Designing a minibinder for a Microbacteriaceae polyketide cyclase

The target is a Microbacteriaceae polyketide cyclase / dehydrase and lipid transport protein, or possibly one domain of it.

Target sequence: MRIRTEFEADCPPEAAWRALHDPSVATQLYAPLLVMRPETAFPETLGTGTEMRTRLRALGVLPVGSQLIRITDLAAPTGPAPAGTAPAGTAPAAWPRTMRDHGRPLSGPLAVLTEWRHEMTVSRSRASQHRAVWTDELHIGGALAPLFRPVLALMWRWRGRKLKRLSRDWR

Starting binder sequence: NKELAKAMKENMDEVLDILSDEEDAGKVKLTVSDDDDGGDDPEDAGAEVVVASPEADKEILKPALFMFAPGNEDDMEIVKEALFS

Folding the sequences together gives this model.
């Protein structure tokens, strides 16, 4: 099962990519729907190799389990520059870029899921070269995955709304 | 534990208010797909109409809170008071 949101961010793709690596943005994104209680100190940035555990409280009160967060930035799409289609020197920055969270639910009801793959992609907007498109995708698997579909869809709507609002301040 | 139930209810109202904000309605595209090939038109899969009202979203959150609540009777009473007070 795949749950996906997509929206145009109100910032350049470079700013969106930087924000994606900011632990304070990650905290703001979930609150108050899920409030994080990290078991280790937050890193300065969420770069490749980041591994941390956090407890989660629904609506700031109800403990609902813990999550492993394990970050890898996927390589930008690489391919031979199409000879004869575009000047080689006109696209110095490679977009889209994808961050993958190889983490998983460690406890609570979501821990019954057998697949949890979370990927966030930033690309340049085709409508505006100064804006980004943010894609936020979750793949889940397991016999009970359909049970969680409504609440995870609501969580992804929440994430999209919060991210779009926060992006107005990113530079 | 009336204070914890009050705090939970206030946070739930904030979440529902943001989810129902019409300024951003339609600007965040949600799709849900039951299969992994992902190459099809996701807009039709996302046409699963999530009724964007506080009442409909609350009917999603209520079962989720009971599903995620531990077997602790005190936490269950806090959830009940927040939802039905």
């Amino acid at each position: 099962m795949r749950i996906r949101t997509e929206f145009e961010a109100d910032c350049p793709p470079e700013a969106a990519w930087r924000a994606l690596h900011d632990p304070s943005v990650a905290t703001q994104l979930y609150a108050p729907l899920l409030v994080m209680r990290p078991e280790t100190a937050f890193p300065e940035t969420l770069g490749t190799g980041t591994e941390m555990r956090t407890r989660l409280r629904a609506l700031g009160v109800l403990p609902v389990g813990s999550q492993l967060i394990r970050i890898t930035d996927l390589a930008a799409p690489t391919g031979p520059a199409p000879a004869g289609t575009a000047p080689a020197g006109t696209a110095p920055a490679a977009w889209p870029r994808t961050m993958r969270d190889h983490g998983r639910p460690l406890s609570g009801p979501l821990a019954v899921l057998t697949e949890w793959r979370h990927e966030m992609t930033v690309s340049r907007s085709r409508a505006s070269q100064h804006r980004a498109v943010w894609t936020d995708e979750l793949h889940i698997g397991g016999a009970l995955a359909p049970l969680f579909r409504p609440v995870l869809a609501l969580m992804w709507r929440w994430r999209g709304r919060k991210l779009k609002r926060l992006s107005r301040d990113w530079r | 534990n009336k204070e914890l139930a009050k705090a939970m209810k206030e946070n739930m109202d904030e979440v529902l208010d943001i989810l129902s904000d019409e300024e951003d309605a339609g600007k965040v595209k949600l799709t849900v797909s039951d299969d992994d090939d992902g190459g099809d038109d996701p807009e039709d899969a996302g046409a699963e109409v999530v009724v964007a009202s506080p009442e409909a979203d609350k009917e999603i959150l209520k079962p989720a809170l009971f599903m995620f609540a531990p077997g602790n009777e005190d936490d269950m009473e806090i959830v009940k008071e927040a939802l039905f007070s």

Every structure and binding outcome here comes from computation rather than experiment.

Trial 1. Would the E14A/L30T variant outcompete the starting binder for the target?

Result: Yes, it is predicted to. On the binder's strand, Leu30 lies against target Thr5, Ala153, Trp156 and Arg157; Thr30 keeps the Arg157 contact and hydrogen-bonds to Thr5. In the binder's first helix, Ala14 mostly gives up the glutamate's contact with target Pro32. The new hydrogen bond may help, but neither substitution is tested alone. Both enter the running best.

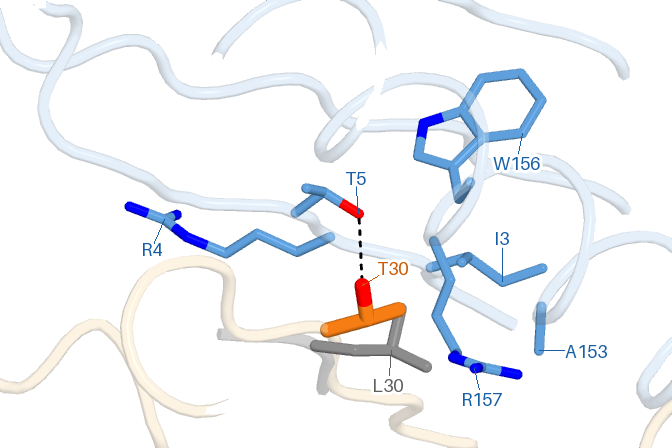
L30T, with the old side chain gray, the new one orange, and target residues including Thr5 and Arg157 blue. In every panel, a dashed line is a polar contact in that particular model; some don't hold up in repeat predictions, and the text doesn't count them.

Trial 2. Does N11S/D57E raise predicted binding?

Result: It doesn't; it lowers it. Binder Ser11 keeps asparagine's hydrogen bond to the target's Leu59 backbone but loses Pro32. In the binder's third helix, Glu57 keeps aspartate's salt bridge to target Arg157 but loses Leu154. Either loss of packing could be responsible.

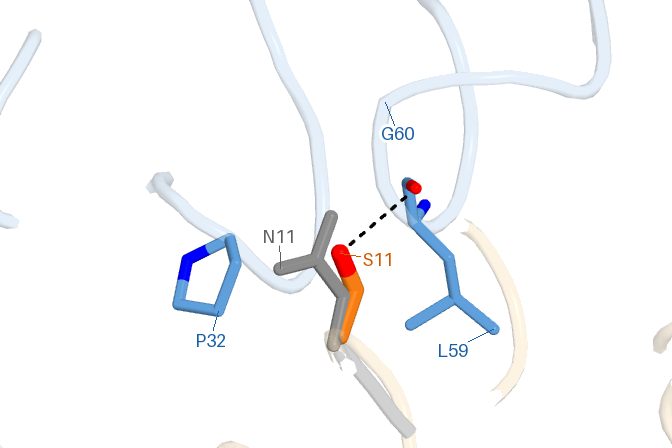
N11S beside target Pro32, Leu59 and Gly60.

Trial 3. Is the D34Y/F68H variant a stronger binder?

Result: No, it is modelled as weaker. Binder Phe68, in the third helix, rests on target Val64, Pro109, Leu110, Phe148 and Val151, whereas histidine only grazes Pro63 and Val64. A polar ring probably suits this greasy patch poorly. Binder loop residue Tyr34 engages target Met1 and Arg149 more closely than aspartate does, but may share the blame.

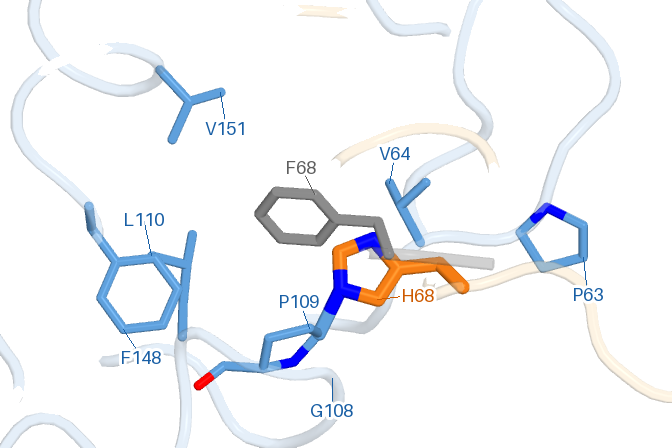
F68H among target residues including Val64, Pro109 and Phe148.

Trial 4. Does L19F/I60K leave binding intact?

Result: No, it impairs predicted binding. Binder Phe19, in the first helix, still meets target Leu154, Arg157 and Trp158 but loses its backbone hydrogen bonds to Arg157 and Arg161. Binder Ile60, in the third helix, covers target Pro150, Val151 and Leu154, while lysine merely brushes Leu154. Both the bulkier ring and a charge on a nonpolar surface are plausible causes.

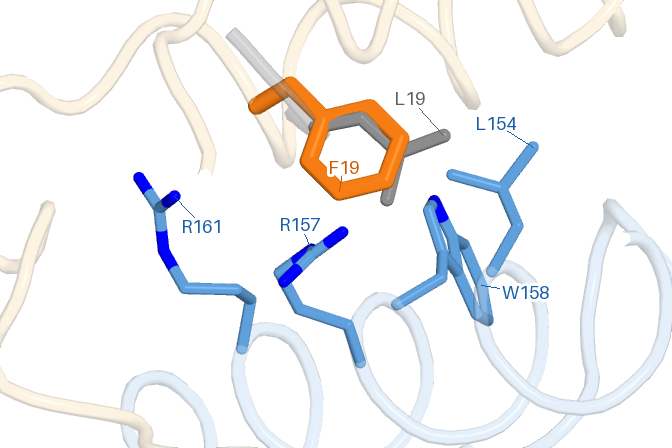
L19F with target Leu154, Arg157, Trp158 and Arg161.

Trial 5. Is the T31L variant better, worse, or the same as the running best for binding?

Result: Better, by prediction. Either residue on the binder's strand pairs with target Arg4 through the backbone, so the contacts do not explain the gain. T31L is carried forward.

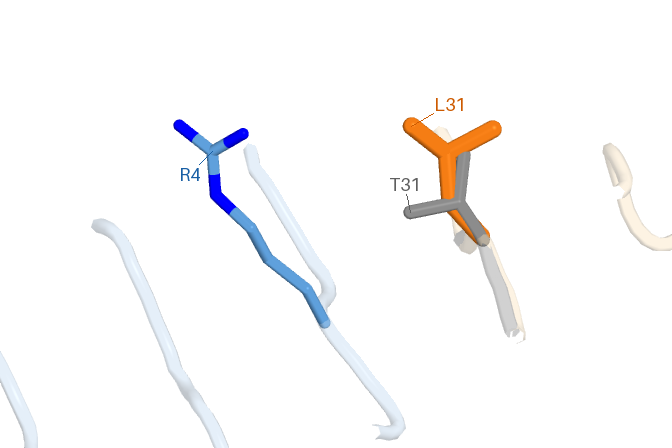
T31L next to target Arg4.

Trial 6. Does binding rise after D24E/K29R?

Result: No, computed binding stays flat. Binder Asp24, in the second helix, touches target Arg161 and forms salt bridges with Arg165 and Arg168; glutamate keeps only Arg168 and picks up Lys164. Binder Arg29 preserves the strand's backbone bond to target Glu6. Neither substitution is kept.

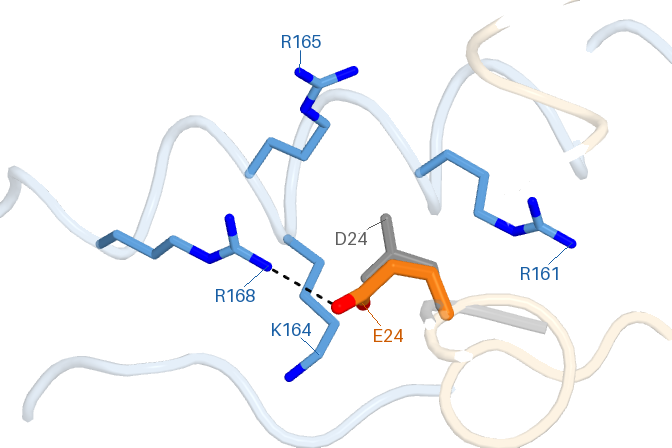
D24E near target Arg161, Lys164, Arg165 and Arg168.

Trial 7. Would the N11Q/A14E variant outcompete the running best?

Result: No, it is expected to lose. Binder Gln11 still touches target Pro32 and Leu59 but lacks asparagine's hydrogen bond to the Leu59 backbone, perhaps because it is too long. The binder's restored Glu14 only skims Pro32, though its effect cannot be separated out.

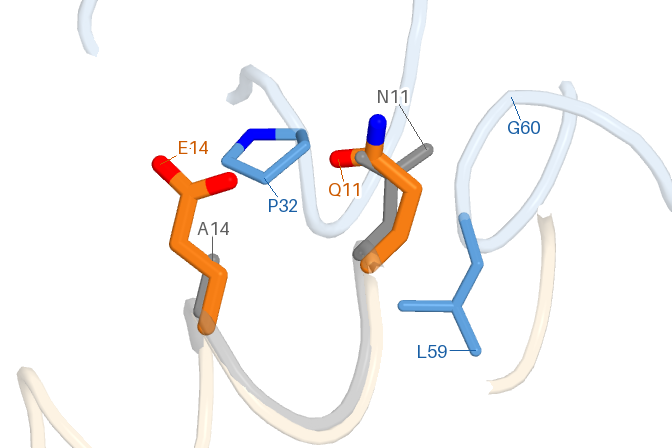
N11Q/A14E beside target Pro32, Leu59 and Gly60.

Trial 8. Does S53T/P70A raise predicted binding?

Result: It does. Neither binder loop position has a lasting target contact before or after. Nearby, binder Phe68 trades target Leu110 and Phe148 for Leu62, from which binder Ala69 withdraws. Removing proline might let the third helix resettle, but the contacts give no clear cause. Both substitutions join the running best.

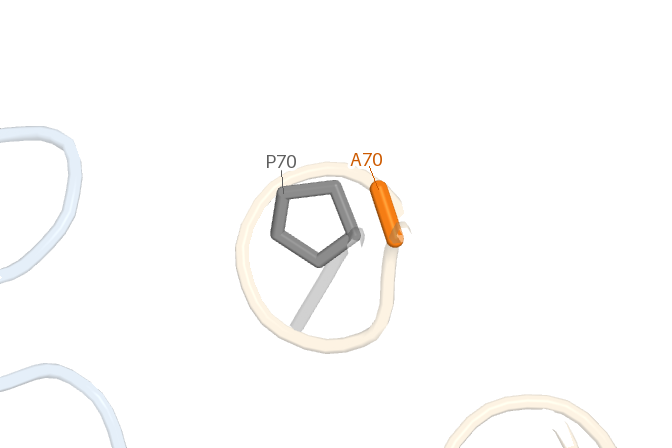
P70A, with no target residue near enough to draw.

Trial 9. Is the D36E variant a stronger binder?

Result: No, it is predicted to bind about as well. Glutamate loses binder Asp36's hydrogen bond to the target's Met1 backbone, and the salt bridge from binder Asp34 to target Arg149 also goes. These loop contacts seem to contribute little. Asp36 stays.

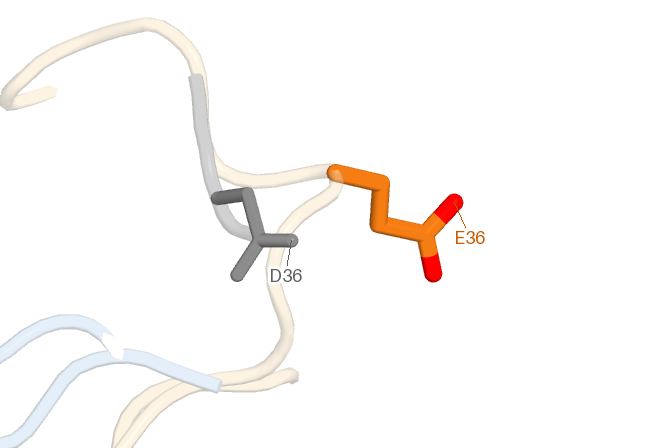
D36E, with the old binder overlaid on the new pose and no target residue near enough to draw.

Trial 10. Does K29R leave binding intact?

Result: Yes, modelled binding is essentially untouched. This binder position bonds to target Glu6 through the backbone, which lysine and arginine presumably offer equally well. Lys29 stays.

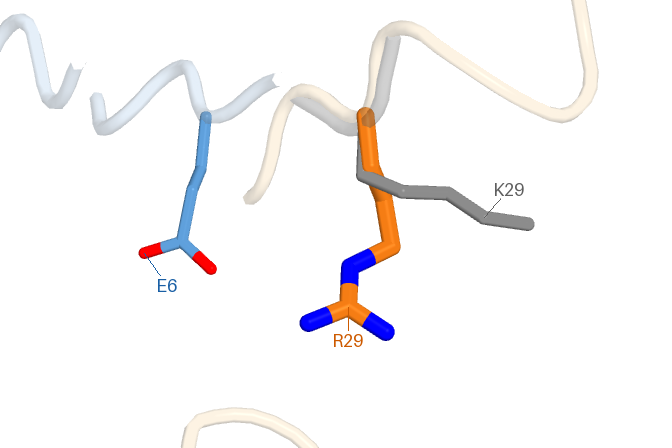
K29R next to target Glu6.

Trial 11. Does the M67I variant bind better than, worse than, or the same as the running best?

Result: The same, by prediction. In the binder's third helix, methionine touches target Pro109 and Phe148, and isoleucine touches Pro109 and Leu147. One nonpolar contact apparently replaces another. Met67 remains.

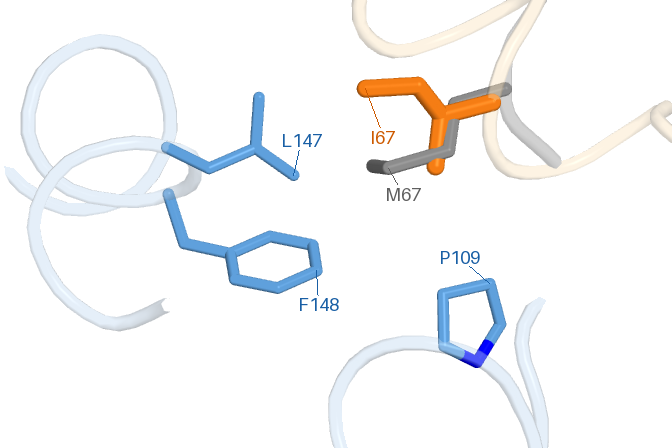
M67I with target Pro109, Leu147 and Phe148.

Trial 12. Does binding rise after D36P/F68V?

Result: No, it is computed to stay level. Binder Pro36 loses the hydrogen bond to target Met1, while binder Val68 keeps target Leu62 and Val64 but not Pro109. Set beside the histidine trial, this suggests that hydrophobicity matters more than a ring at position 68. The running best is unchanged.

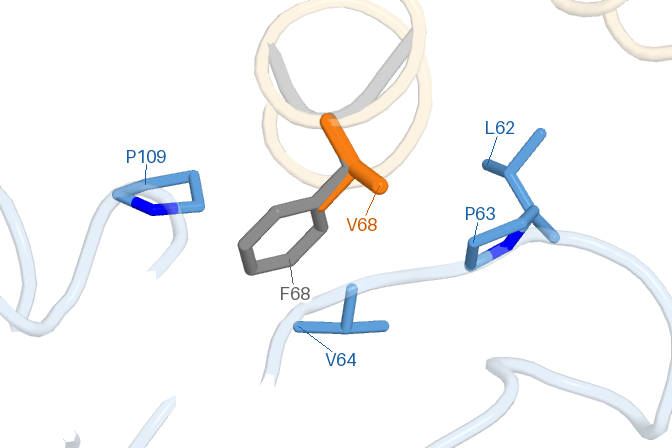
F68V near target Leu62, Pro63, Val64 and Pro109.

Trial 13. Would the D24E/I60T variant outcompete the running best?

Result: Plausibly not; they are predicted to be evenly matched. Binder Glu24 touches target Lys164 and this time loses the salt bridges to both Arg165 and Arg168, which therefore look dispensable. Binder Thr60, branched like isoleucine, keeps the packing on target Pro150 and Leu154 that lysine loses. Neither is adopted.

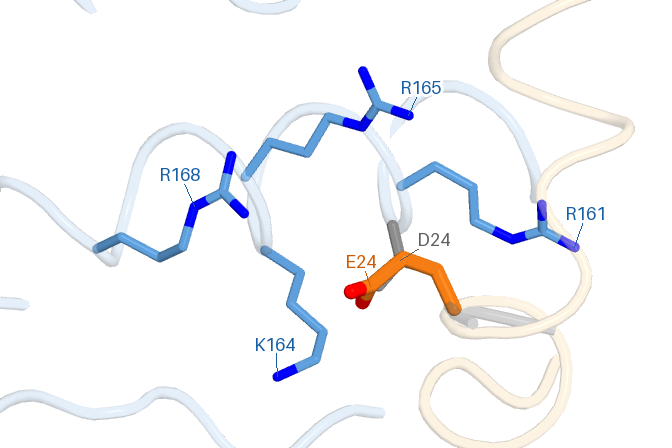
D24E with target Arg161, Lys164, Arg165 and Arg168.

Trial 14. Does D57V/A69L raise predicted binding?

Result: It doesn't; it lowers it sharply. Binder Val57 keeps target Leu154 but cannot form aspartate's salt bridge with Arg157. In the same binder helix, Leu69 presses on target Leu62, which alanine hardly reaches. Binder Leu65 and Phe68 lose that residue, and Leu65 also loses target Leu59. The missing charge, crowding, or both may be responsible.

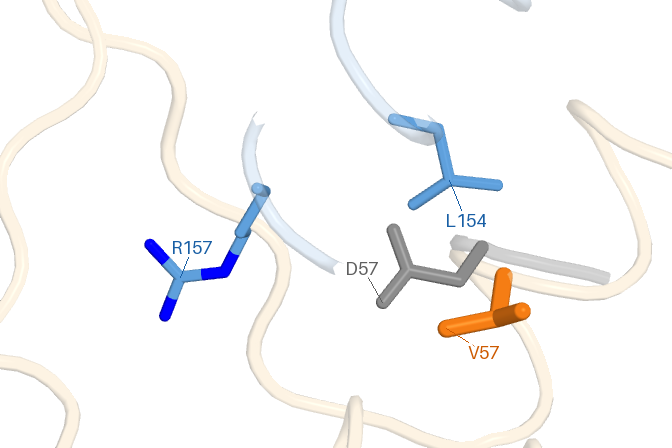
D57V beside target Leu154 and Arg157.

Trial 15. Is the V15I/A69M variant a stronger binder?

Result: No, it is modelled as far weaker. Binder Ile15, in the first helix, meets target Pro32, Leu33 and Trp158 as valine does. Binder Met69 settles on target Leu62, and binder Leu65 again loses it. The repeated drop suggests that bulk at position 69 disturbs its neighbours, although neither trial isolates it.

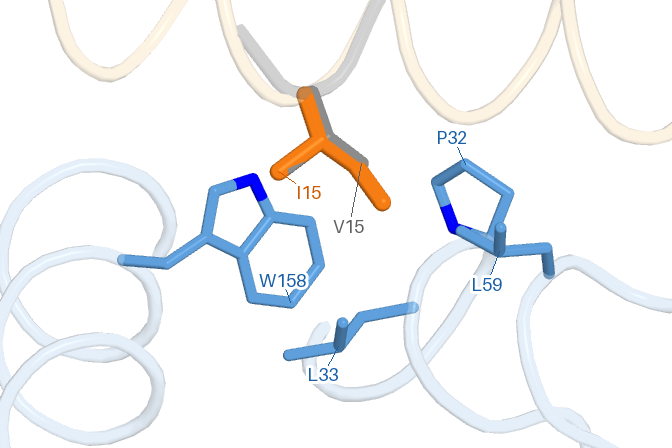
V15I among target Pro32, Leu33, Leu59 and Trp158.

Trial 16. Does M8I/D35N leave binding intact?

Result: Yes, predicted binding is about the same. In the binder's first helix, Met8 covers target Leu59 and Val61, and isoleucine covers Val61 and Leu62, seemingly an even hydrophobic trade. Binder loop residue 35 loses only a faint contact with target Arg2. Neither substitution is retained.

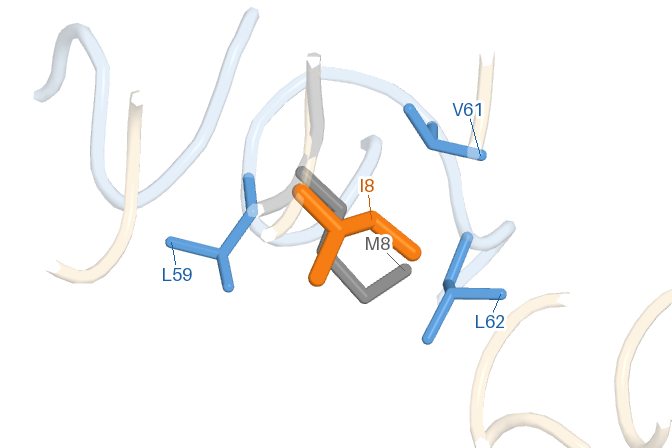
M8I with target Leu59, Val61 and Leu62.

Trial 17. For binding, is the E48A variant better, worse, or the same as the running best?

Result: The same, as computed. Alanine removes the salt bridge between binder loop residue Glu48 and target Arg149. Charge pairs exposed to water often add little, which may apply here. Glu48 stays.

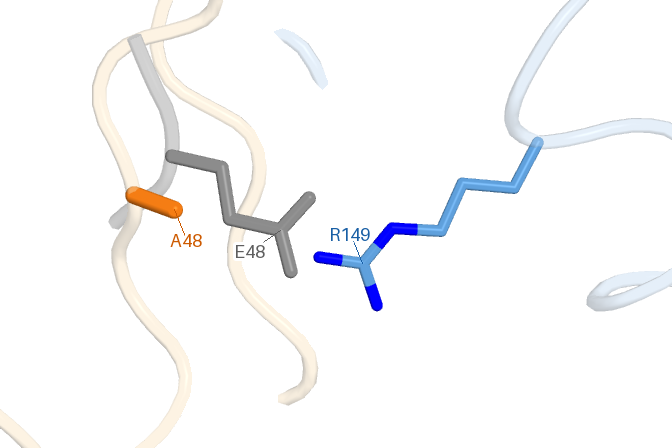
E48A next to target Arg149.

Trial 18. Does binding rise after M8Y/P42W?

Result: No, it is predicted to fall steeply. Binder Tyr8 keeps methionine's contacts with target Leu59 and Val61. Binder loop residue Pro42 has no lasting contact, whereas tryptophan reaches target Arg2, Ile3, Arg4 and Glu137. Binder Met67 loses target Pro109, but that hardly explains so large a fall; either bulky ring might strain the fit. Both are discarded.

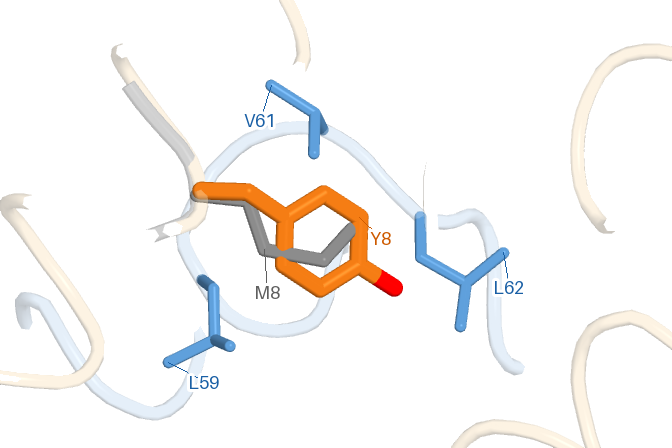
M8Y beside target Leu59, Val61 and Leu62.

The best design overall comes from trial 8, carries E14A/L30T/T31L/S53T/P70A, and is predicted to bind far better than the start.

Final sequence: NKELAKAMKENMDAVLDILSDEEDAGKVKTLVSDDDDGGDDPEDAGAEVVVATPEADKEILKPALFMFAAGNEDDMEIVKEALFS

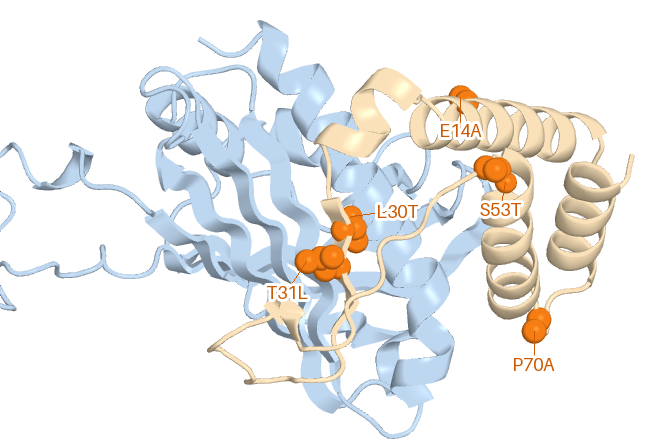
The final complex, with the target pale blue, the binder pale orange, and side chains that differ from the start as orange spheres.

The predictions favor a binder that combines strand pairing with hydrophobic helix faces. Binder residues 29, 31 and 33 pair through the backbone with target Glu6, Arg4 and Arg2. Leucine is preferred to threonine at 31, and binder Thr30 offers a hydrogen bond to target Thr5. Binder Val15, Ile18, Leu19, Ile60 and Leu61 supply nonpolar packing around target Leu154 and Trp158. Binder Met8, Leu65, Met67 and Phe68 do so around target Leu59, Leu62 and Pro109. Isoleucine is tolerated at binder positions 8 and 67, threonine at 60 and valine at 68.

Paired substitutions suggest keeping binder Asn11 for the target's Leu59 backbone, binder Asp57 for target Leu154 and Arg157, and a small residue at binder position 69. Salt bridges from binder positions 24, 34 and 48 appear optional. The predictions disfavor variants with Phe19, Lys60 or His68, and most strongly those with bulk at 69 or with Tyr8 and Trp42 together, though none of these substitutions is tested alone.